The surface this binder covers is a stretch of β-strands and connecting loops, with valines and aromatic rings on the strands and several acidic side chains around them. It belongs to a LytTR family transcriptional regulator from Eubacteriales, and the sequence may be just one domain of that protein.

Target: MKIRIEYIKDGEDEIVFRCHEISDEILEVMSLLNLRKRKISGQKDGKIHLIEPSRIYYFESVDNVVFAYTEDSVYKVSNTLSELETLFYDFGFFRCSKSMVINLNEITSLKSEMGNRIDTTMKNGEHIIISRHYAKQFREVLQT

The starting design is an 87-residue helical minibinder: QNFDLEYLIKLLVKSGGESDVRDFVRQLKRMDPENYAEVYARVRFVFRKEARKASSEQKERIDALLIRLESPFKEAIRKKEEEEEEQ

Here is the predicted structure of the unmutated complex.
């Protein structure tokens, strides 16, 4: 497969497939791009926002309402934690407690804590605790 | 109206004392109870974000203020849930 890069001054970045037919290799690339394009609908200040999964540090349930947390904002989402855990498993999201689904890609360090819990440090400096009931599964996902 | 909520939270973080906490809680109670979880989540977000940027002395003050705000929110949410279950 030949790859060509053209730098533009204006407009949106684009990917162009030039092919005689859609091969399995092209289908795999398209599937990866479509996964990256999956967005989460979140509400803030009465408006709907489309949020990239890579921008989300974690989801948290507060009073049975689920919120998505990014570096700069909090968004209300309509999904349950169980739905988010399933839908975004391939994006590296992990159910780390009864009330929280964490983005594993945003973790910078880990520390074992008392009671078989794990203290994670996120890229923004925030600490998120992996509860005891999820700690074994968490280590298996990270292959530690 | 929620148009200035984030700004009011930032003011509370920077200069709020005991009377400011009571006034904020009083205004919270005037809101639709359906919004309590969202307001609480936003308060926590702003307070923790400001605390991560602050000096050690300011961090301690901000954390203490956040703790004082959490109890009114959690109690209000719990009361709402109990009333709905009893209906």

All structures here are modeled, so read every effect on binding as a prediction, with nothing measured. Each design applies swaps to the baseline, meaning the best binder so far, and is compared with it. Swapped residues are always the binder's.

The first design is A37N. A37, on helix 3, nestles against the target's V62, V65 and F67. The substitution is predicted to reduce affinity sharply, and the model cannot place the binder with confidence. Asparagine is larger and polar, so it probably suits this greasy spot poorly.

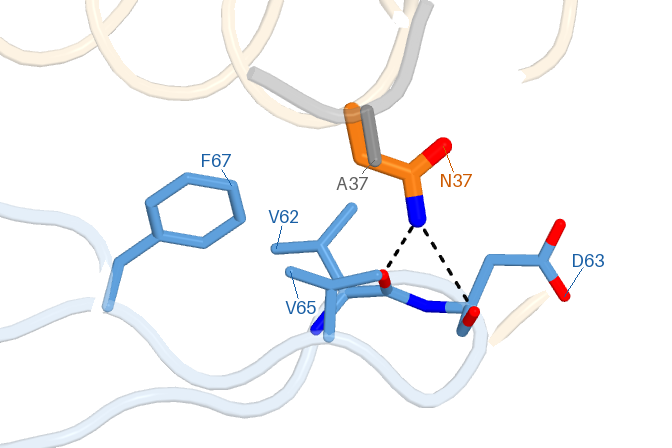
A37N near target V62, D63, V65 and F67, with the old side chain gray, the new one orange and the target's residues blue. Dashes in these pictures mark polar contacts in a single prediction; only those that persist from model to model count as bonds in the text.

R44M/F45M/R52H changes three helix 3 residues. R44 forms a salt bridge with target E60, F45 lies across target E71, D72, S73 and V74, and R52 touches target N124 and G125, hydrogen bonding to the N124 backbone. Predicted binding goes far down, with no reliable pose. Losing a charge pair, a ring or a long hydrogen bond donor could each be responsible.

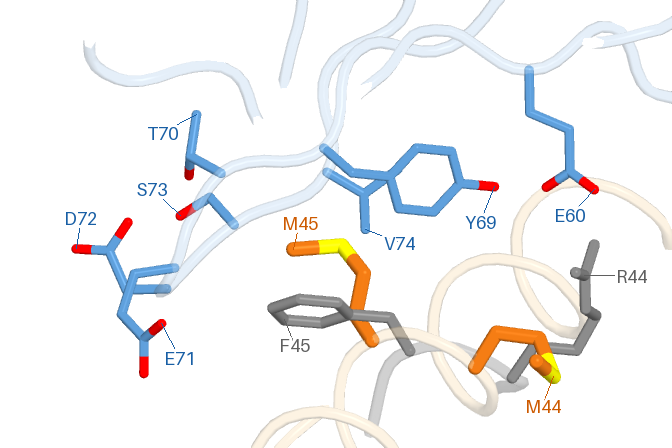
F45M and R44M, overlaid on the earlier pose, near target E60, Y69 and E71 to V74.

Next is A41V/R42K/I77R. A41 touches target F67, R42 pairs with target D45, and I77, on helix 4, leans on target D63. The model estimates that binding barely changes, so the baseline stays. V41 reaches target V62 and Y69 as well as F67, and R77 pairs with D63, but K42 has no steady partner. Gains and losses may be canceling.

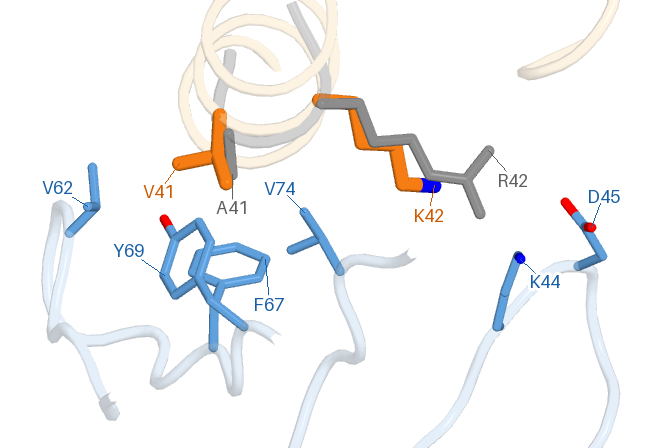
A41V and R42K beside target K44, D45, V62, F67, Y69 and V74.

In Y40M/A41Y/K49Y, all on helix 3, the original Y40 grazes target V62, A41 meets target F67, and K49 hydrogen bonds to the backbone of target E71. Once these swaps are introduced, the binder is predicted to be much weaker, and its placement becomes uncertain. Tyrosine may be too bulky at 41, though the other swaps could also matter.

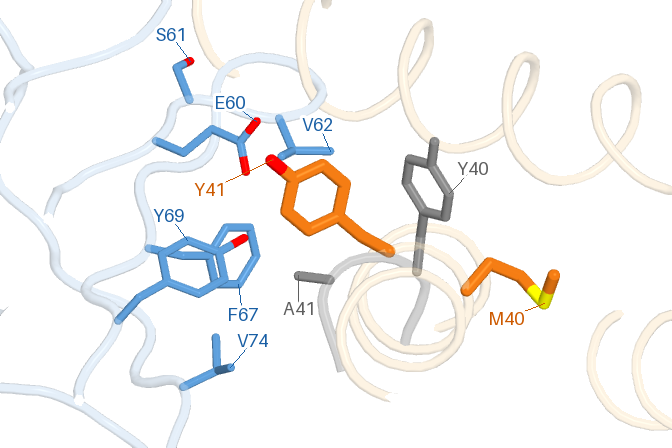
A41Y and Y40M, overlaid on the earlier pose, near target E60, V62, F67, Y69 and V74.

A41M changes only the alanine facing target F67. For this variant, we'd expect binding to be far weaker than the baseline's, and no convincing complex emerges. Being hydrophobic is apparently not enough here, and methionine is probably too long for the space.

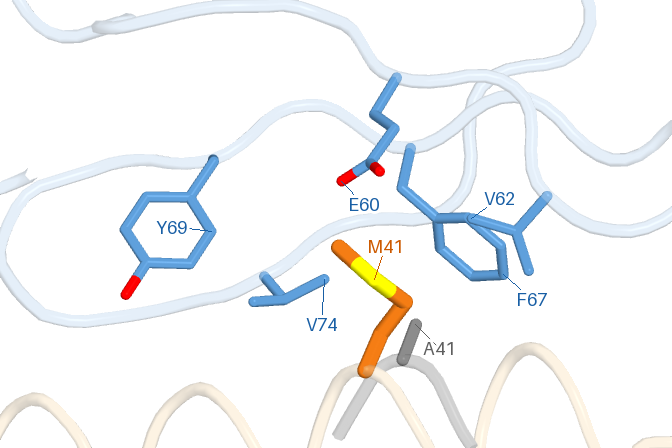
A41M among target E60, V62, F67, Y69 and V74.

R48W/K49R/E81D involves R48, which brushes target E126 from helix 3, K49 with its bond to the target's E71 backbone, and E81, which sits on helix 4 near the like-charged target D63. The combination renders the binder much less potent in the model, with no dependable pose. A large ring in place of arginine is the most drastic change, but its effect isn't isolated.

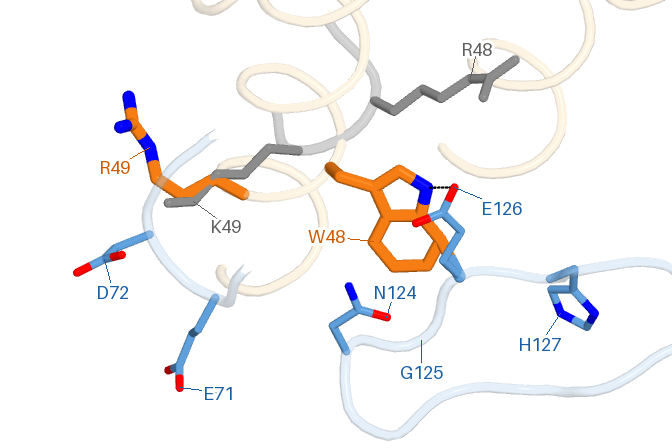
R48W and K49R near target E71, D72 and N124 to H127.

A37G/R42Q/R52K alters the residues that meet the target's V62/V65/F67 patch, D45 and N124 backbone, respectively. These substitutions are predicted to reduce affinity greatly, leaving the binding mode unresolved. Glycine gives up a methyl group and tends to loosen helices, glutamine has no charge, and lysine has less reach than arginine. Any of these could contribute.

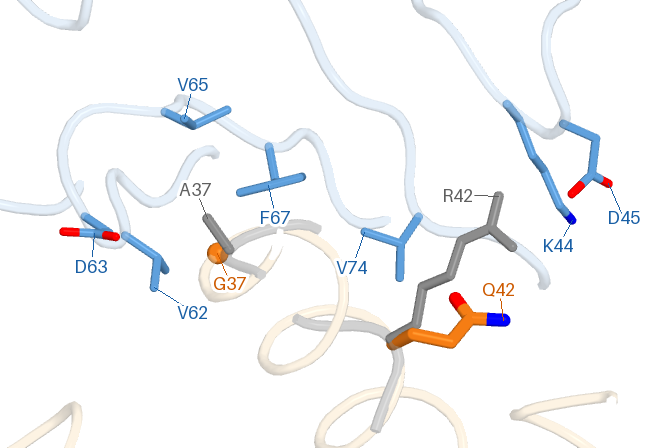
A37G and R42Q near target K44, D45, V62, V65 and F67.

E38K reverses the charge of a helix 3 residue resting against target F67. Computed binding goes down steeply, and the binder finds no settled position. The F67 contact alone doesn't explain that, though repulsion from the nearby target K76 is plausible.

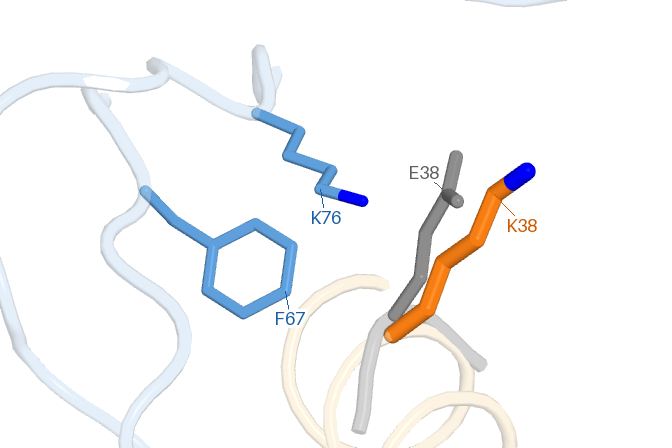
E38K with target F67 and K76.

E81I replaces the glutamate close to target D63. The model estimates essentially no change in binding, and the swap is not kept. I81 makes no lasting contact with the target, and the like-charge pairing it removes seems to have cost little.

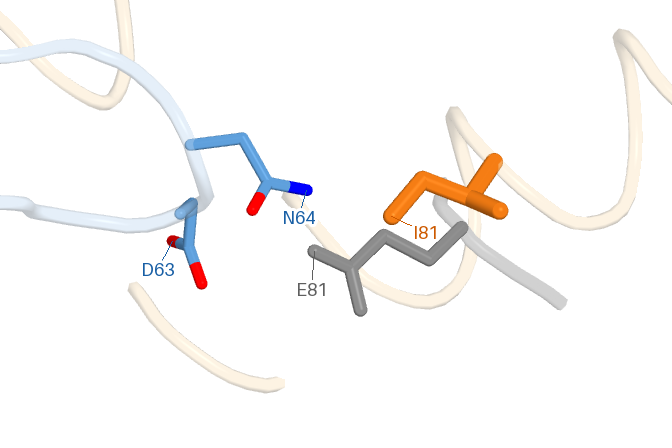
E81I near target D63 and N64.

F45L swaps out the ring lying over target E71 to V74. Once it is introduced, the binder becomes far weaker in the prediction, with no trustworthy pose. Leucine keeps the hydrophobicity, which suggests that this stretch needs phenylalanine's broad, flat face.

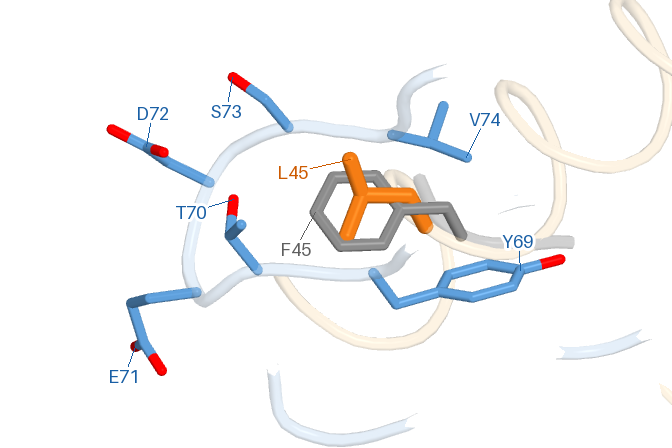
F45L against target Y69 to V74.

E81A returns to the acid near target D63, this time with a small side chain. We'd expect binding on par with the baseline's, and the starting design stays in place. Like isoleucine, alanine has no steady target contact, so position 81 looks peripheral.

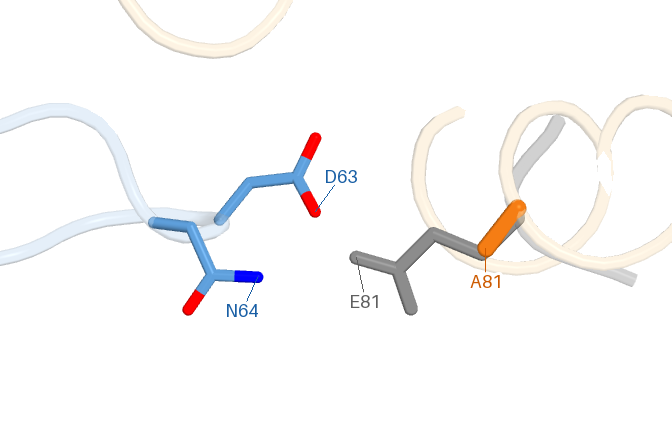
E81A near target D63 and N64.

Now comes A41V by itself, at the alanine touching target F67. It renders the binder much more potent in the model and becomes the baseline. V41 contacts target V62, F67, Y69 and V74. Binder R44 adds a hydrogen bond to target Y69, and binder R42 trades its salt bridge to target D45 for a hydrogen bond to the target's V74 backbone. Valine probably fills a shallow hollow that alanine underfills and methionine or tyrosine would overfill. In hindsight, R42K, I77R or both seem to have masked this benefit earlier.

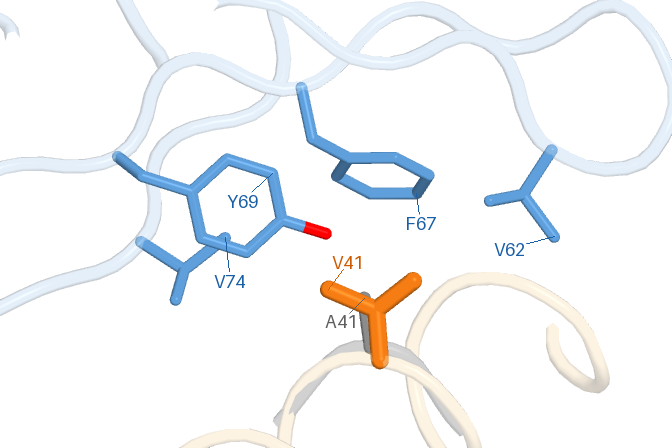
A41V among target V62, F67, Y69 and V74.

K80R changes a helix 4 lysine that forms a salt bridge with target D63. The substitution is predicted to be neutral for affinity and is not adopted. R80 keeps the bridge and also rests against D63, so either positive side chain appears to serve.

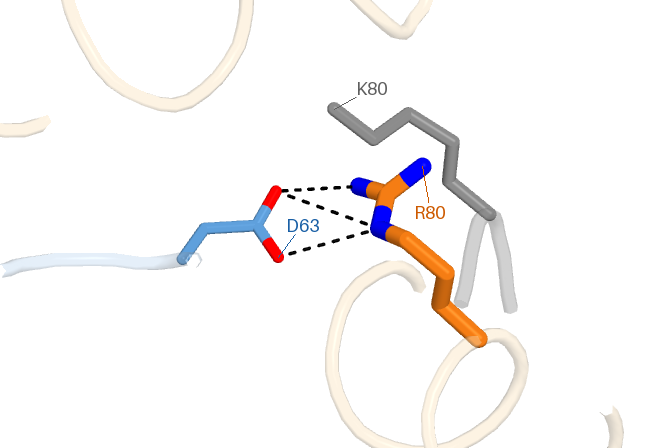
K80R beside target D63.

K59R/K80R/E84R combines that swap with two more on helix 4, at K59 and E84, neither of which steadily touches the target. Predicted binding goes up, and all three swaps join V41 in the baseline. R80 and R84 both form salt bridges with target D63, R84 also lies against target N64, and R59 still has no steady partner. Turning an acid into a base beside D63 is the likeliest explanation, since K80R alone is neutral, but this design doesn't separate E84R from K59R.

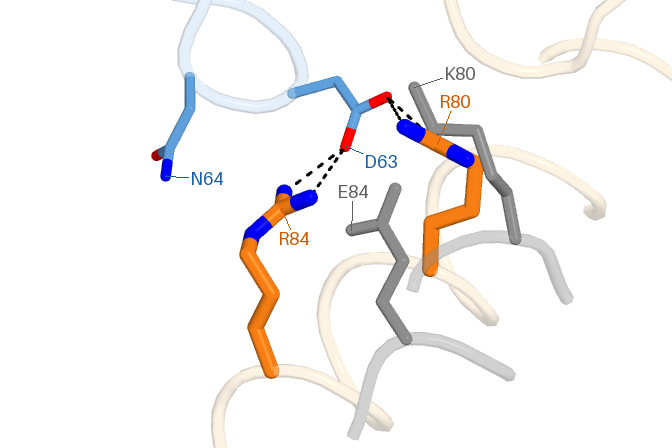
K80R and E84R with target D63 and N64.

R84K changes just the arginine that meets target D63 and N64. The model estimates that it diminishes binding, so R84 stays. K84 retains the salt bridge but loses the close fit against both residues. Arginine's flat guanidinium group therefore seems to contribute something beyond charge.

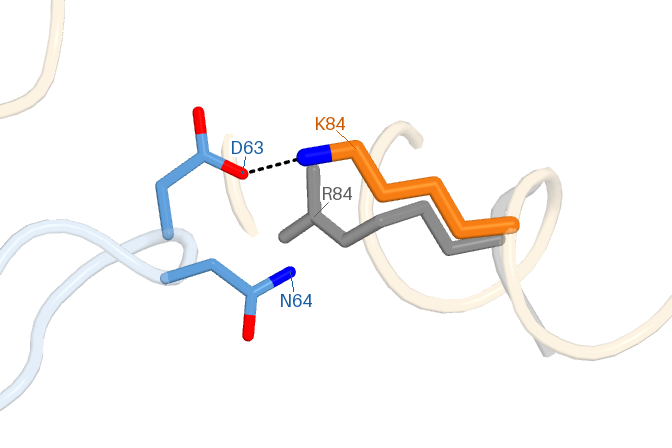
R84K with target D63 and N64.

R42W replaces the arginine now hydrogen bonded to the target's V74 backbone. With tryptophan introduced, the binder is predicted to be weaker. W42 lies against target K44, S73 and V74, but the backbone bond disappears, as does a salt bridge from binder E6, on helix 1, to target K44. The added nonpolar contact apparently can't make up for those polar ones.

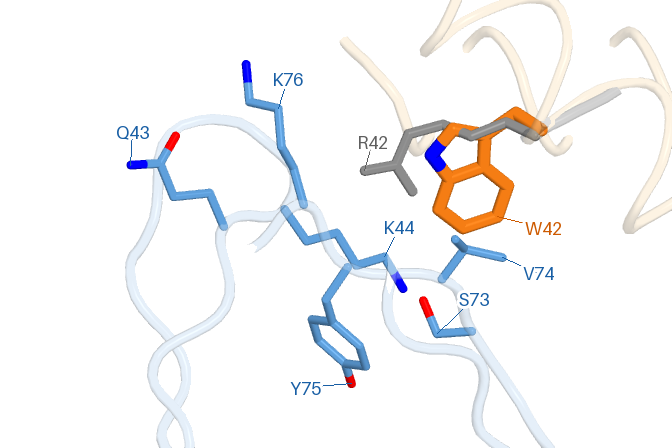
R42W near target Q43, K44 and S73 to K76.

In A37L/F45S/R84Y, the outgoing A37 touches target V62, V65 and F67, F45 covers target D72, S73 and V74, and R84 engages target D63 and N64. We'd expect binding to be far weaker than the baseline's. The binder shifts, L37 meets D63 in place of V62, S45 only skims V74, and Y84 has no steady contact. All three positions have been sensitive to single swaps, so the blame may be shared.

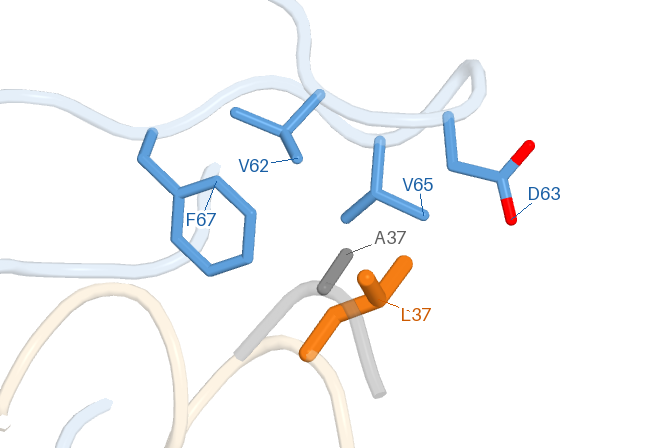
A37L near target V62, D63, V65 and F67.

F45H puts a different ring where phenylalanine covers target D72, S73 and V74. It renders the binder less potent in the model. H45 keeps S73 and V74 but loses D72. Binder R42 gives up its backbone bond and pairs with target D45, while binder R48 pairs with target E126. Histidine's smaller, more polar ring probably covers the surface less well, though its flat shape may be why the penalty is milder than leucine's on the earlier baseline.

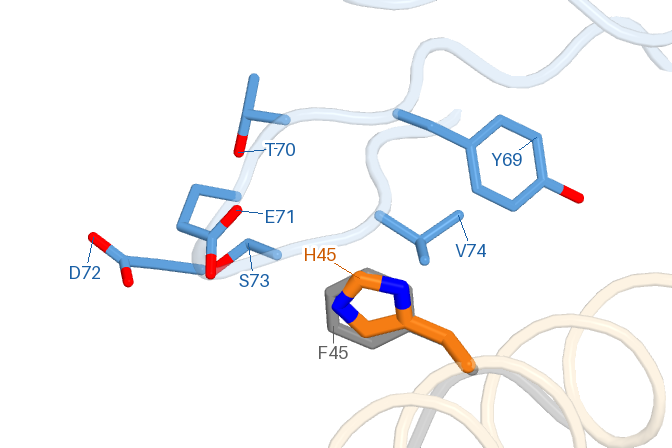
F45H against target Y69 to V74.

R48L replaces the arginine that only lightly touches target E126. The substitution is predicted to reduce affinity. L48 has no steady contact, binder R44 loses its links to target E60 and Y69, and binder R52 loses its bond to the target's N124 backbone. R48's own slight contact doesn't account for this, but it may help position its neighbors along the helix.

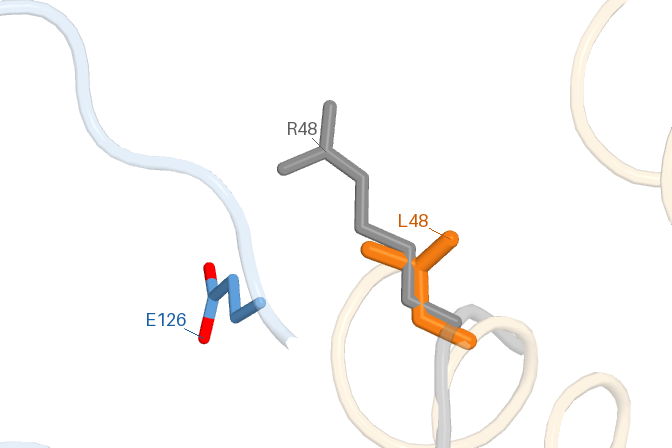
R48L near target E126.

The best design overall is A41V/K59R/K80R/E84R, predicted to bind far better than the start, with a confidently modeled interface: QNFDLEYLIKLLVKSGGESDVRDFVRQLKRMDPENYAEVYVRVRFVFRKEARKASSEQRERIDALLIRLESPFKEAIRKREEEREEQ

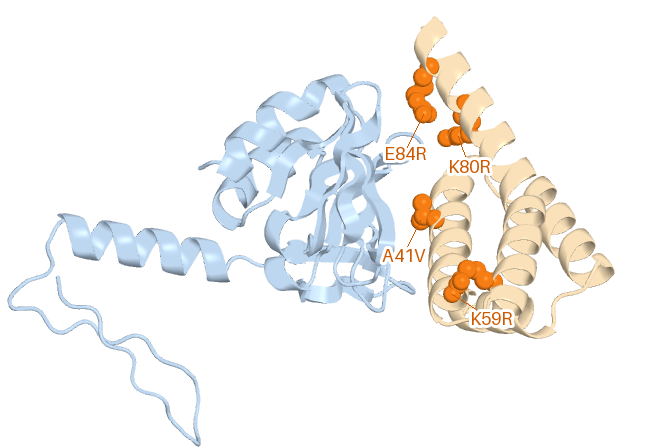
The final complex, with the target pale blue, the binder pale orange and the side chains that differ from the start as orange spheres.

For this target, the predictions favor a closely fitted helix 3 over the hydrophobic patch formed by target V62, V65, F67, Y69 and V74. That means alanine at binder position 37, a compact valine at 41 and phenylalanine at 45. They disfavor asparagine at 37, long side chains at 41, and smaller or nonaromatic replacements at 45.

Around that core, they favor keeping binder E38 against target F67, R42 at the target's V74 backbone, and R48 despite its light contact. Lysine at 38, tryptophan at 42 and leucine at 48 are each predicted to weaken binding. Binder R44, K49 and R52 also make polar contacts in the final model, with target E60 and Y69, D72, and the N124 backbone respectively, though none is tested alone.

On helix 4, the predictions favor positive charge facing target D63, with either lysine or arginine at 80 and arginine specifically at 84. Position 81 tolerates both alanine and isoleucine, and R59 is carried along with no demonstrated role.